Side-chain swaps in a nanobody against a Bacillales DNA-entry nuclease

The target was a DNA-entry nuclease from Bacillales, and the sequence used may represent a single domain of it.

Target sequence: MSRNSLRKEAPIEYDRIGRMKYHPKFHKNHGKPFSESDLEYLCKFYDVDGAKLIAMALGRTEATVRSKLSNLKKRGLFEYYKSLNKYWV

Starting nanobody (VHH): EVQLVESGGGLVQPGRSLTLSCAASGFSFGDNLRGWYRQAPGKQRELVALIRDDNTYYADSVKGRFTISRDNAKNSIYLQMNSLRPEDTALYYCAKPDDDDDDDDFDKDDYWGQGTQVTVSS

The two are predicted to dock like this:
Amino acid sequence: MSRNSLRKEAPIEYDRIGRMKYHPKFHKNHGKPFSESDLEYLCKFYDVDGAKLIAMALGRTEATVRSKLSNLKKRGLFEYYKSLNKYWV
Amino acid sequence: EVQLVESGGGLVQPGRSLTLSCAASGFSFGDNLRGWYRQAPGKQRELVALIRDDNTYYADSVKGRFTISRDNAKNSIYLQMNSLRPEDTALYYCAKPDDDDDDDDFDKDDYWGQGTQVTVSS
């Protein structure tokens, strides 16, 4: 049994407010850059799907998705990606 | 090292036009997101325009009056500002937003120039 298989079989842990903590089975893009396609997806569908579904679709934690969204809004980039229409129409 | 240098600001009368320039060095120009932000006294910095490839974006307050463009050979972007209003008075910054950071670097800053002042007054 590989060490990677053992990590993917670890128990799922949750924080105080019920969000899934980092788990290698579910968050395989953790630590990787967001692509332009990922950013468009996040910004277009956040209001409809919410952070939990977006996080699972992108392979990232809910905390990461919420923090990325907040950062994009502060930098004025949220509306840009929401209106981009390059990958997700 | 990334460097962004703005030029072309000045004092102009309402209704006139001005062209801002931003020359860049230290990165491959091609497919990078580039843009213009502005900050009026006592206000937060706001996005004015963005360009990547042939895709452009404009804030509602400037749409129809401002045009962003690029010249890859000069590694430069431009902002053509027409029908200027006193409300357009601000320090204008050229920017290269960093949109490719990873999960672990949420504090990574965009690249900014030092700004060029535009003042629209009678």

The site considered here included the target loop from N29 to F34, the loop residues R60 and K86, and helical surface bearing E36, L39, K68, L72, R75, L77, Y80 and Y81, among others. Every structure and binding outcome below came from computation, and none was measured in an experiment.

The starting nanobody had a run of aspartates from D98 to D105 in CDR3 and could not be placed reliably on the target. A script chose the swaps, and each candidate was built on and compared with the working design, meaning the best one up to that point. All swaps were in the binder, and target residues are marked as such.

1. D99E+D100Y left computed binding about where it was. One CDR3 acid was lengthened, and its neighbor became a neutral aromatic. Neither the start nor the candidate had a dependable pose, so there were no contacts to compare, and the swaps were not kept.

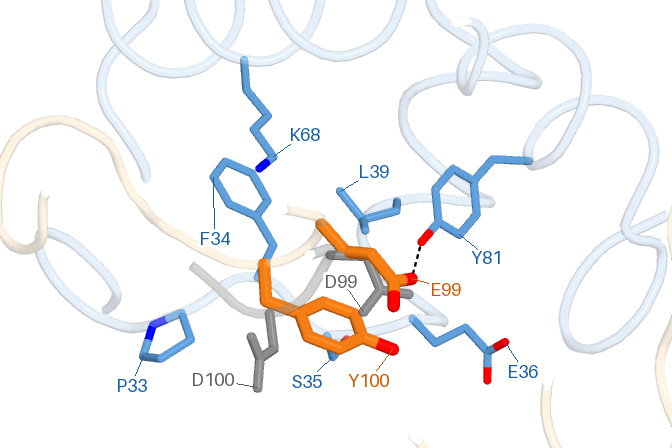
D99E+D100Y is shown with target F34, E36, K68 and Y81, with old side chains in gray, new ones in orange and target residues in blue. Throughout, dashed lines are the polar contacts of just the one model drawn; the description keeps to bonds found in a majority of the models.

2. L50W+D103E+D104Q was predicted to bind more weakly. A bulky indole replaced a CDR2 leucine, while CDR3 had one acid lengthened and another turned into an amide. The placement remained too uncertain to explain the loss, and the candidate was dropped.

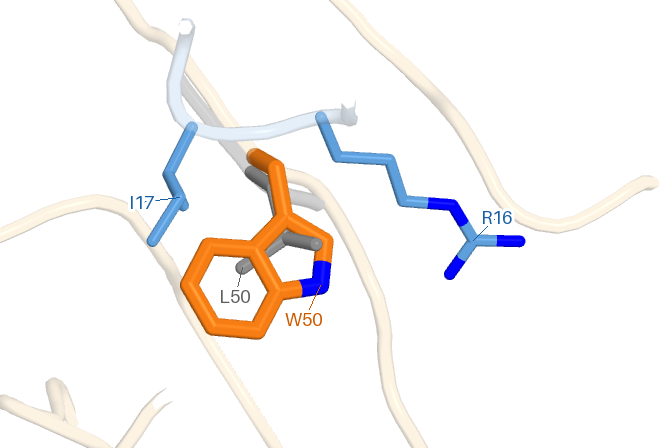
L50W is shown with target R16 and I17, with the old binder laid onto the new pose.

3. With N55D+D102S+F106V, computed binding went down. The swaps added a negative charge to CDR2, removed one from CDR3 and reduced an aromatic ring to a small branched side chain. No trustworthy contacts showed which of these mattered, and none of the swaps was retained.

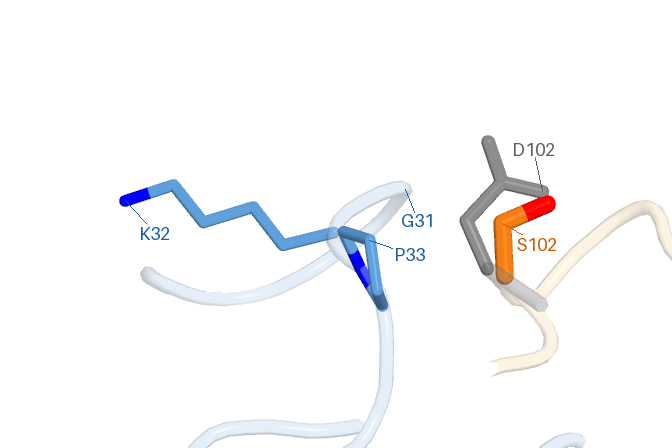
D102S is shown with target G31, K32 and P33.

4. Y57V+D98I was expected to hurt. Both new residues were hydrophobic and branched close to the backbone, one replacing a CDR2 ring and the other a CDR3 acid. The nanobody again had no settled position, so the cause stayed open and the start remained the working design.

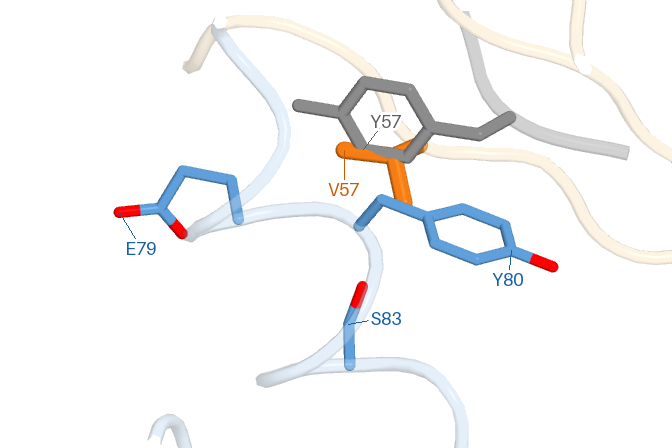
Y57V is shown with target E79, Y80 and S83.

5. D98Q+D99W+F106L lowered computed binding. CDR3 lost two negative charges, gained a large ring at position 99 and gave up the one at 106. This less acidic loop still had no reliable fit to interpret, and it was set aside.

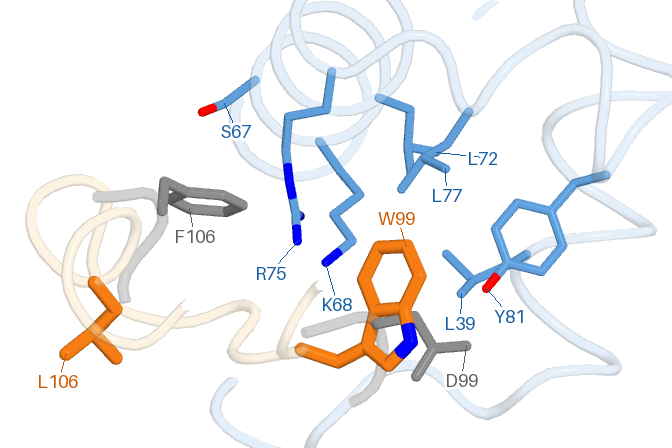
D99W+F106L is shown with target L39, K68, L72, R75 and Y81.

6. The candidate carrying L50H+Y57F was predicted to bind more weakly. Within CDR2, position 50 became more polar, while position 57 kept its ring and lost its hydroxyl. The pose was uncertain and the two effects could not be separated. The pair was discarded.

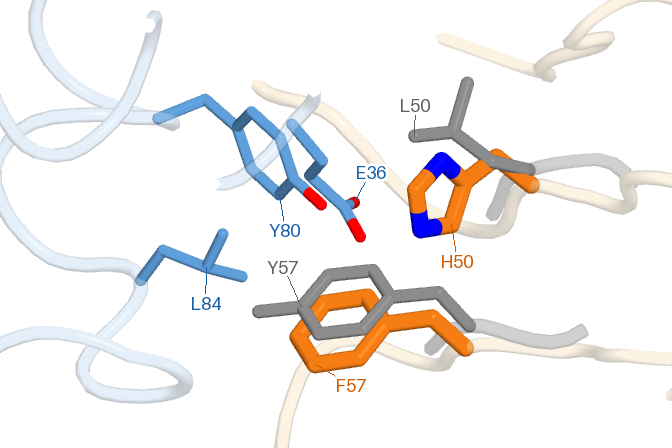
L50H+Y57F is shown with target E36, Y80 and L84, with the old binder laid onto the new pose.

7. R52P+Y57L+D102P was expected to hurt. Proline restricts the backbone and lacks an amide hydrogen, so introducing it into both CDR2 and CDR3 may have disturbed those loops. There was no credible pose against which to check that inference, and the working design stayed as it was.

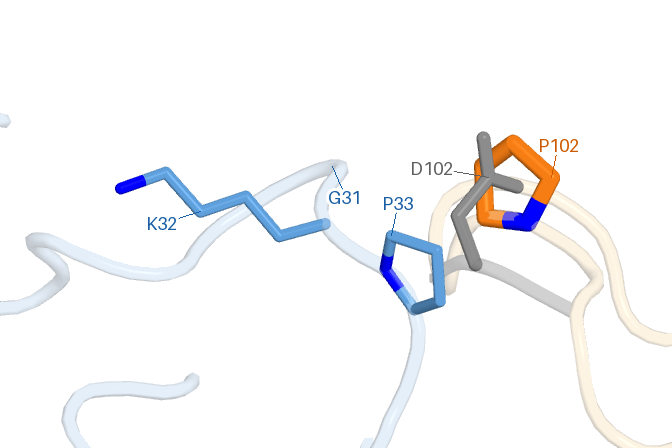
D102P is shown with target G31, K32 and P33.

8. Computed binding fell with L50F+D100R. The CDR2 leucine became a larger aromatic residue, and one CDR3 charge was reversed. The contacts were too doubtful to account for the result, and neither swap was carried forward.

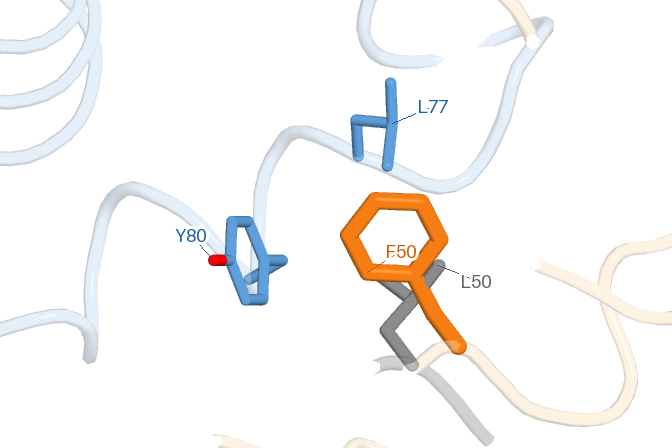
L50F is shown with target L77 and Y80.

9. D99I+D101E made little difference to predicted binding. Position 99 exchanged its charge for a hydrophobic side chain, and position 101 remained acidic with a longer reach. The binding mode was still unresolved, and the start was retained.

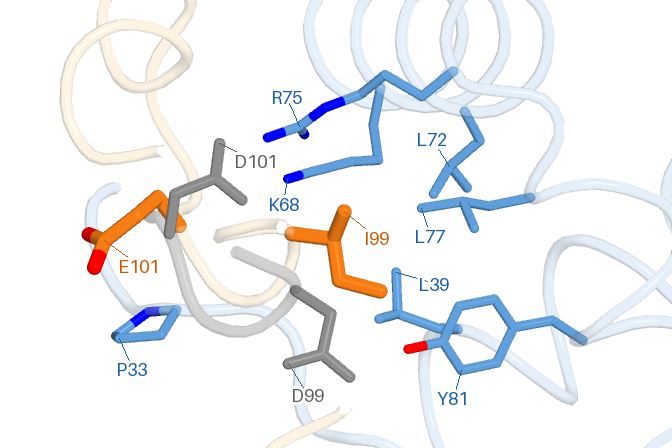
D99I+D101E is shown with target P33, L39, K68, L72 and Y81.

10. L50Y+D103Y was predicted to bind more weakly. Tyrosines replaced an aliphatic residue in CDR2 and an acid in CDR3. The added rings brought no well-defined interface from which to read a cause, and the candidate was rejected.

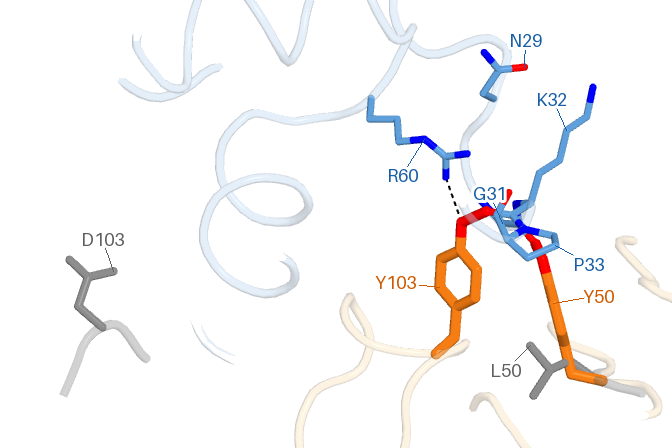
L50Y+D103Y is shown with target N29, G31, K32, P33 and R60, with the old binder laid onto the new pose.

11. With Y57F+P97I+D102E, computed binding went up sharply, and the candidate became the working design. The nanobody now had a pose clear enough to read. Binder F57 lay against target E79 and Y80, and binder I97 rested on target L77. Binder E102 only grazed the target loop from G31 to F34, along with target K68. A phenyl ring and an isoleucine plausibly suited the hydrophobic surface of target L77 and Y80, and removing proline may also have freed the base of CDR3. No swap could be credited alone, especially since Y57F had been part of a losing pair in candidate 6.

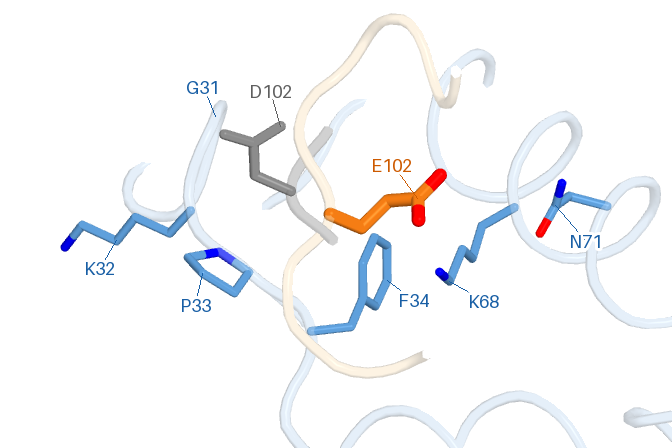
D102E is shown with target G31, K32, P33, F34, K68 and N71.

12. D99T+D100S was expected to help, and both swaps were carried forward. Binder D99 had sat against target L39 and Y81, hydrogen bonding to the latter. T99 kept both interactions with target Y81, met target L72 in place of L39, and added a hydrogen bond from its own backbone to target K68. Binder D100 had merely brushed target P33 and F34, whereas S100 formed a main-chain to main-chain hydrogen bond with that F34. Elsewhere, binder D53 gained a salt bridge to target K86, and binder E102 settled against target F34 and T64. Threonine may have suited this partly hydrophobic spot because it could hydrogen bond without burying a charge, although its effect was not separated from that of the serine.

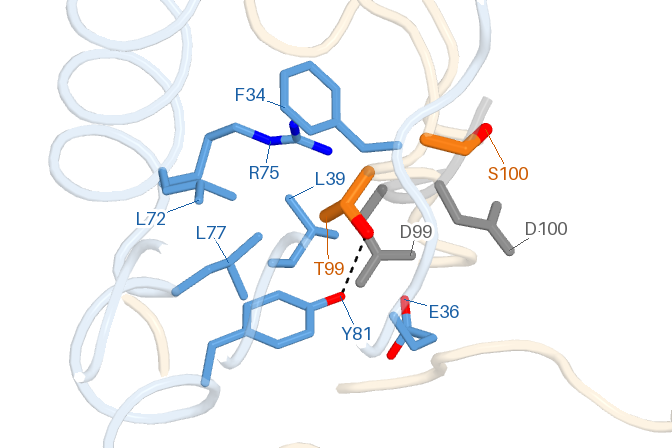
D99T+D100S is shown with target F34, L39, L72 and Y81.

13. L33I+T99F was predicted to bind far more weakly. In the working design, L33 of CDR1 leaned on target Y80, and T99 engaged target K68, L72 and Y81. After the swaps, the nanobody could no longer be placed with confidence. Phenylalanine lacks threonine's hydroxyl and may have been too large for the space, a reading consistent with the loss when tryptophan occupied this position in candidate 5. The altered branching at binder position 33 could also have contributed. L33 and T99 were retained.

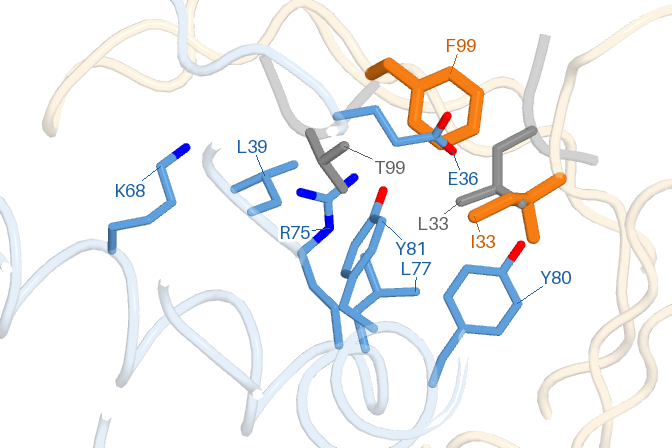
L33I+T99F is shown with target L39, K68, L77, Y80 and Y81.

14. R52K+D101G was predicted to bind more tightly and became the working design. Binder K52 lay against target E36 and formed a salt bridge with it, just as R52 had. Binder G101 preserved the backbone hydrogen bond that D101 had made to target K68, so that bond did not need the acidic side chain. These unchanged contacts did not explain the gain. Glycine may have eased a turn or reduced the crowding of negative charge in CDR3, but neither swap was tested alone.

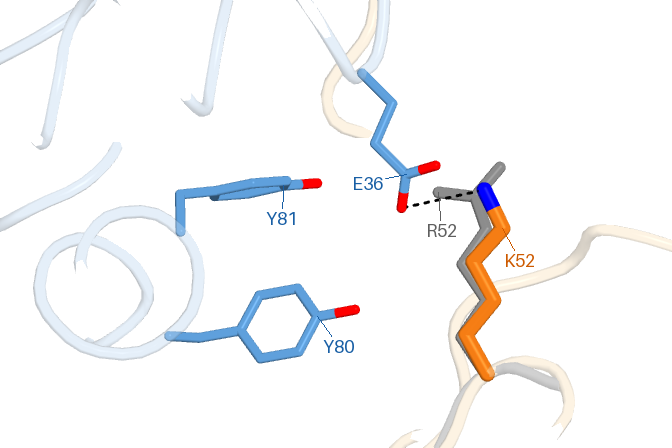
R52K is shown with target E36, Y80 and Y81.

15. Computed binding dropped steeply with N55W+D110Y. Binder N55 had made only faint contact with target L84 and K86, while W55 spread across target E79, Y80 and S83 and hydrogen bonded to that serine. Binder Y110 lay against target R75 and bonded to its backbone, but the salt bridge from D110 to that arginine was gone. The pose also shifted. Binder L50 came away from target L77 and Y80, and binder K52 lost its packing against target E36 while gaining contact and a hydrogen bond with target Y80. Binder I97 picked up contact with target L77 again. The new interactions apparently could not repay the loss of a charge pair and the established packing, and the swaps were dropped.

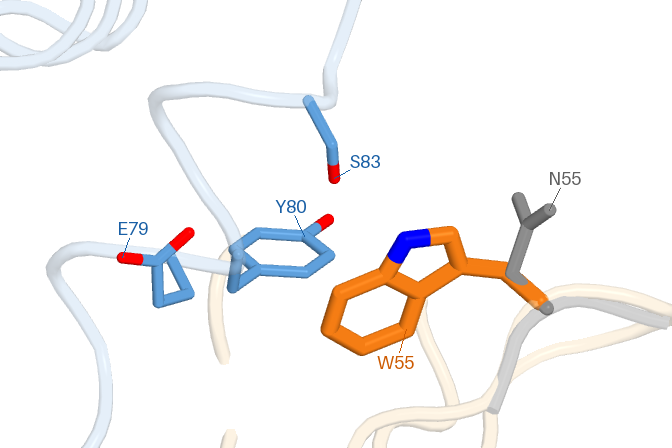
N55W is shown with target E79, Y80 and S83, with the old binder laid onto the new pose.

16. F57V+G101W was expected to hurt substantially. Binder V57 still reached target Y80 but no longer covered target E79. Binder W101 made the same backbone hydrogen bond to target K68 as glycine, with no new contact for its large ring. Although binder I97 gained contact with target L77, binder K52 lost its packing against target E36, and binder F106 lost both its backbone bond to target N71 and its contact with target K74. Valine may have been too small, as candidate 4 also suggested, and tryptophan may have displaced part of CDR3. Neither was kept.

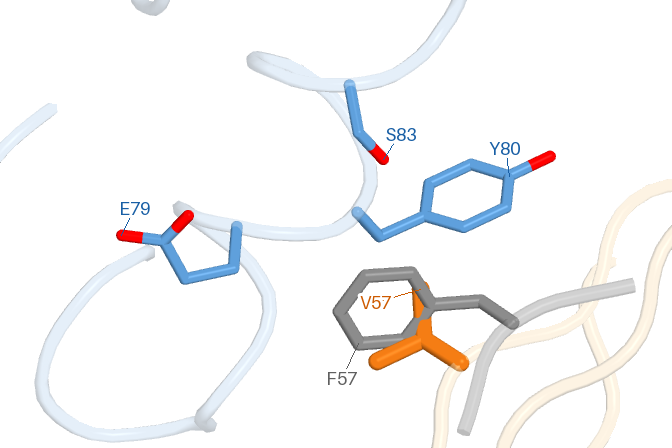
F57V is shown with target E79, Y80 and S83.

17. K52I+S100I+D104T sent computed binding down by a wide margin. Binder I52 could not replace the lysine's salt bridge to target E36 and only skimmed target Y80. Binder I100 lost the main-chain bond to target F34, leaving glancing contact with target P33 and F34. Binder position 104, previously just touching target S67, gained a backbone hydrogen bond to target N71, while binder F106 lost its own bond to that residue and its contact with target K74. Binder Y37 gained packing against target R75. The broken interactions at positions 52 and 100 were plausible causes, though their shares were unknown, and the candidate was discarded.

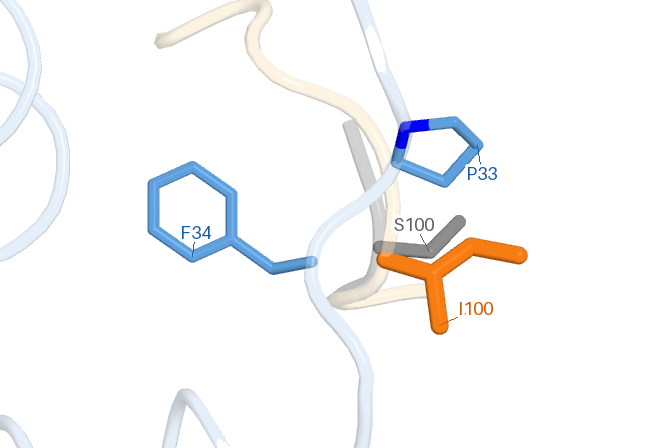
S100I is shown with target P33 and F34.

The best design overall was candidate 14, which carried R52K+Y57F+P97I+D99T+D100S+D101G+D102E. It was predicted to bind far more tightly than the start, and its modelled interface was moderately confident.

Final nanobody: EVQLVESGGGLVQPGRSLTLSCAASGFSFGDNLRGWYRQAPGKQRELVALIKDDNTFYADSVKGRFTISRDNAKNSIYLQMNSLRPEDTALYYCAKIDTSGEDDDFDKDDYWGQGTQVTVSS

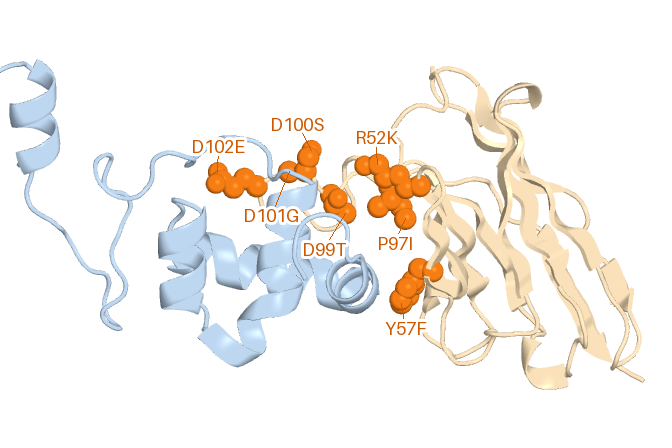
The whole final complex is shown with the target in pale blue, the binder in pale orange and the side chains that differ from the start as orange spheres.

Against this target, the predictions favored a hydrophobic patch supported by specific charge pairs. Binder L33, L50 and F57 gathered around target Y80, with L50 also covering target L77 and F57 reaching target E79. Leucine at 50 and phenylalanine at 57 were the best-supported choices. The salt bridges called for a positive side chain at binder position 52, facing target E36, and acids at binder positions 53, 102 and 110, facing target K86, R60 and R75 respectively.

In CDR3, the predictions favored small, uncharged residues at 99 to 101, whose backbones bonded to target K68 and F34, with T99 also engaging target L72 and Y81. Binder E102 lay along target G31, F34 and T64, and binder F106 met target N71, K74 and R75. That arginine also formed hydrogen bonds with the backbone of binder D98 and with framework Y37. Binder I97 arrived with the largest gain, but its contact with target L77 did not persist in the final model.

The predictions argued against aromatic replacements for binder L50, aliphatic residues at 57, large rings at 55, 99 or 101, and removal of the charges at 52 or 110. Because every swap came with at least one other, these were inferences from combinations. Overall, computed binding favored a compact CDR3 stretch and intact charge pairs over extra contact from bulkier side chains.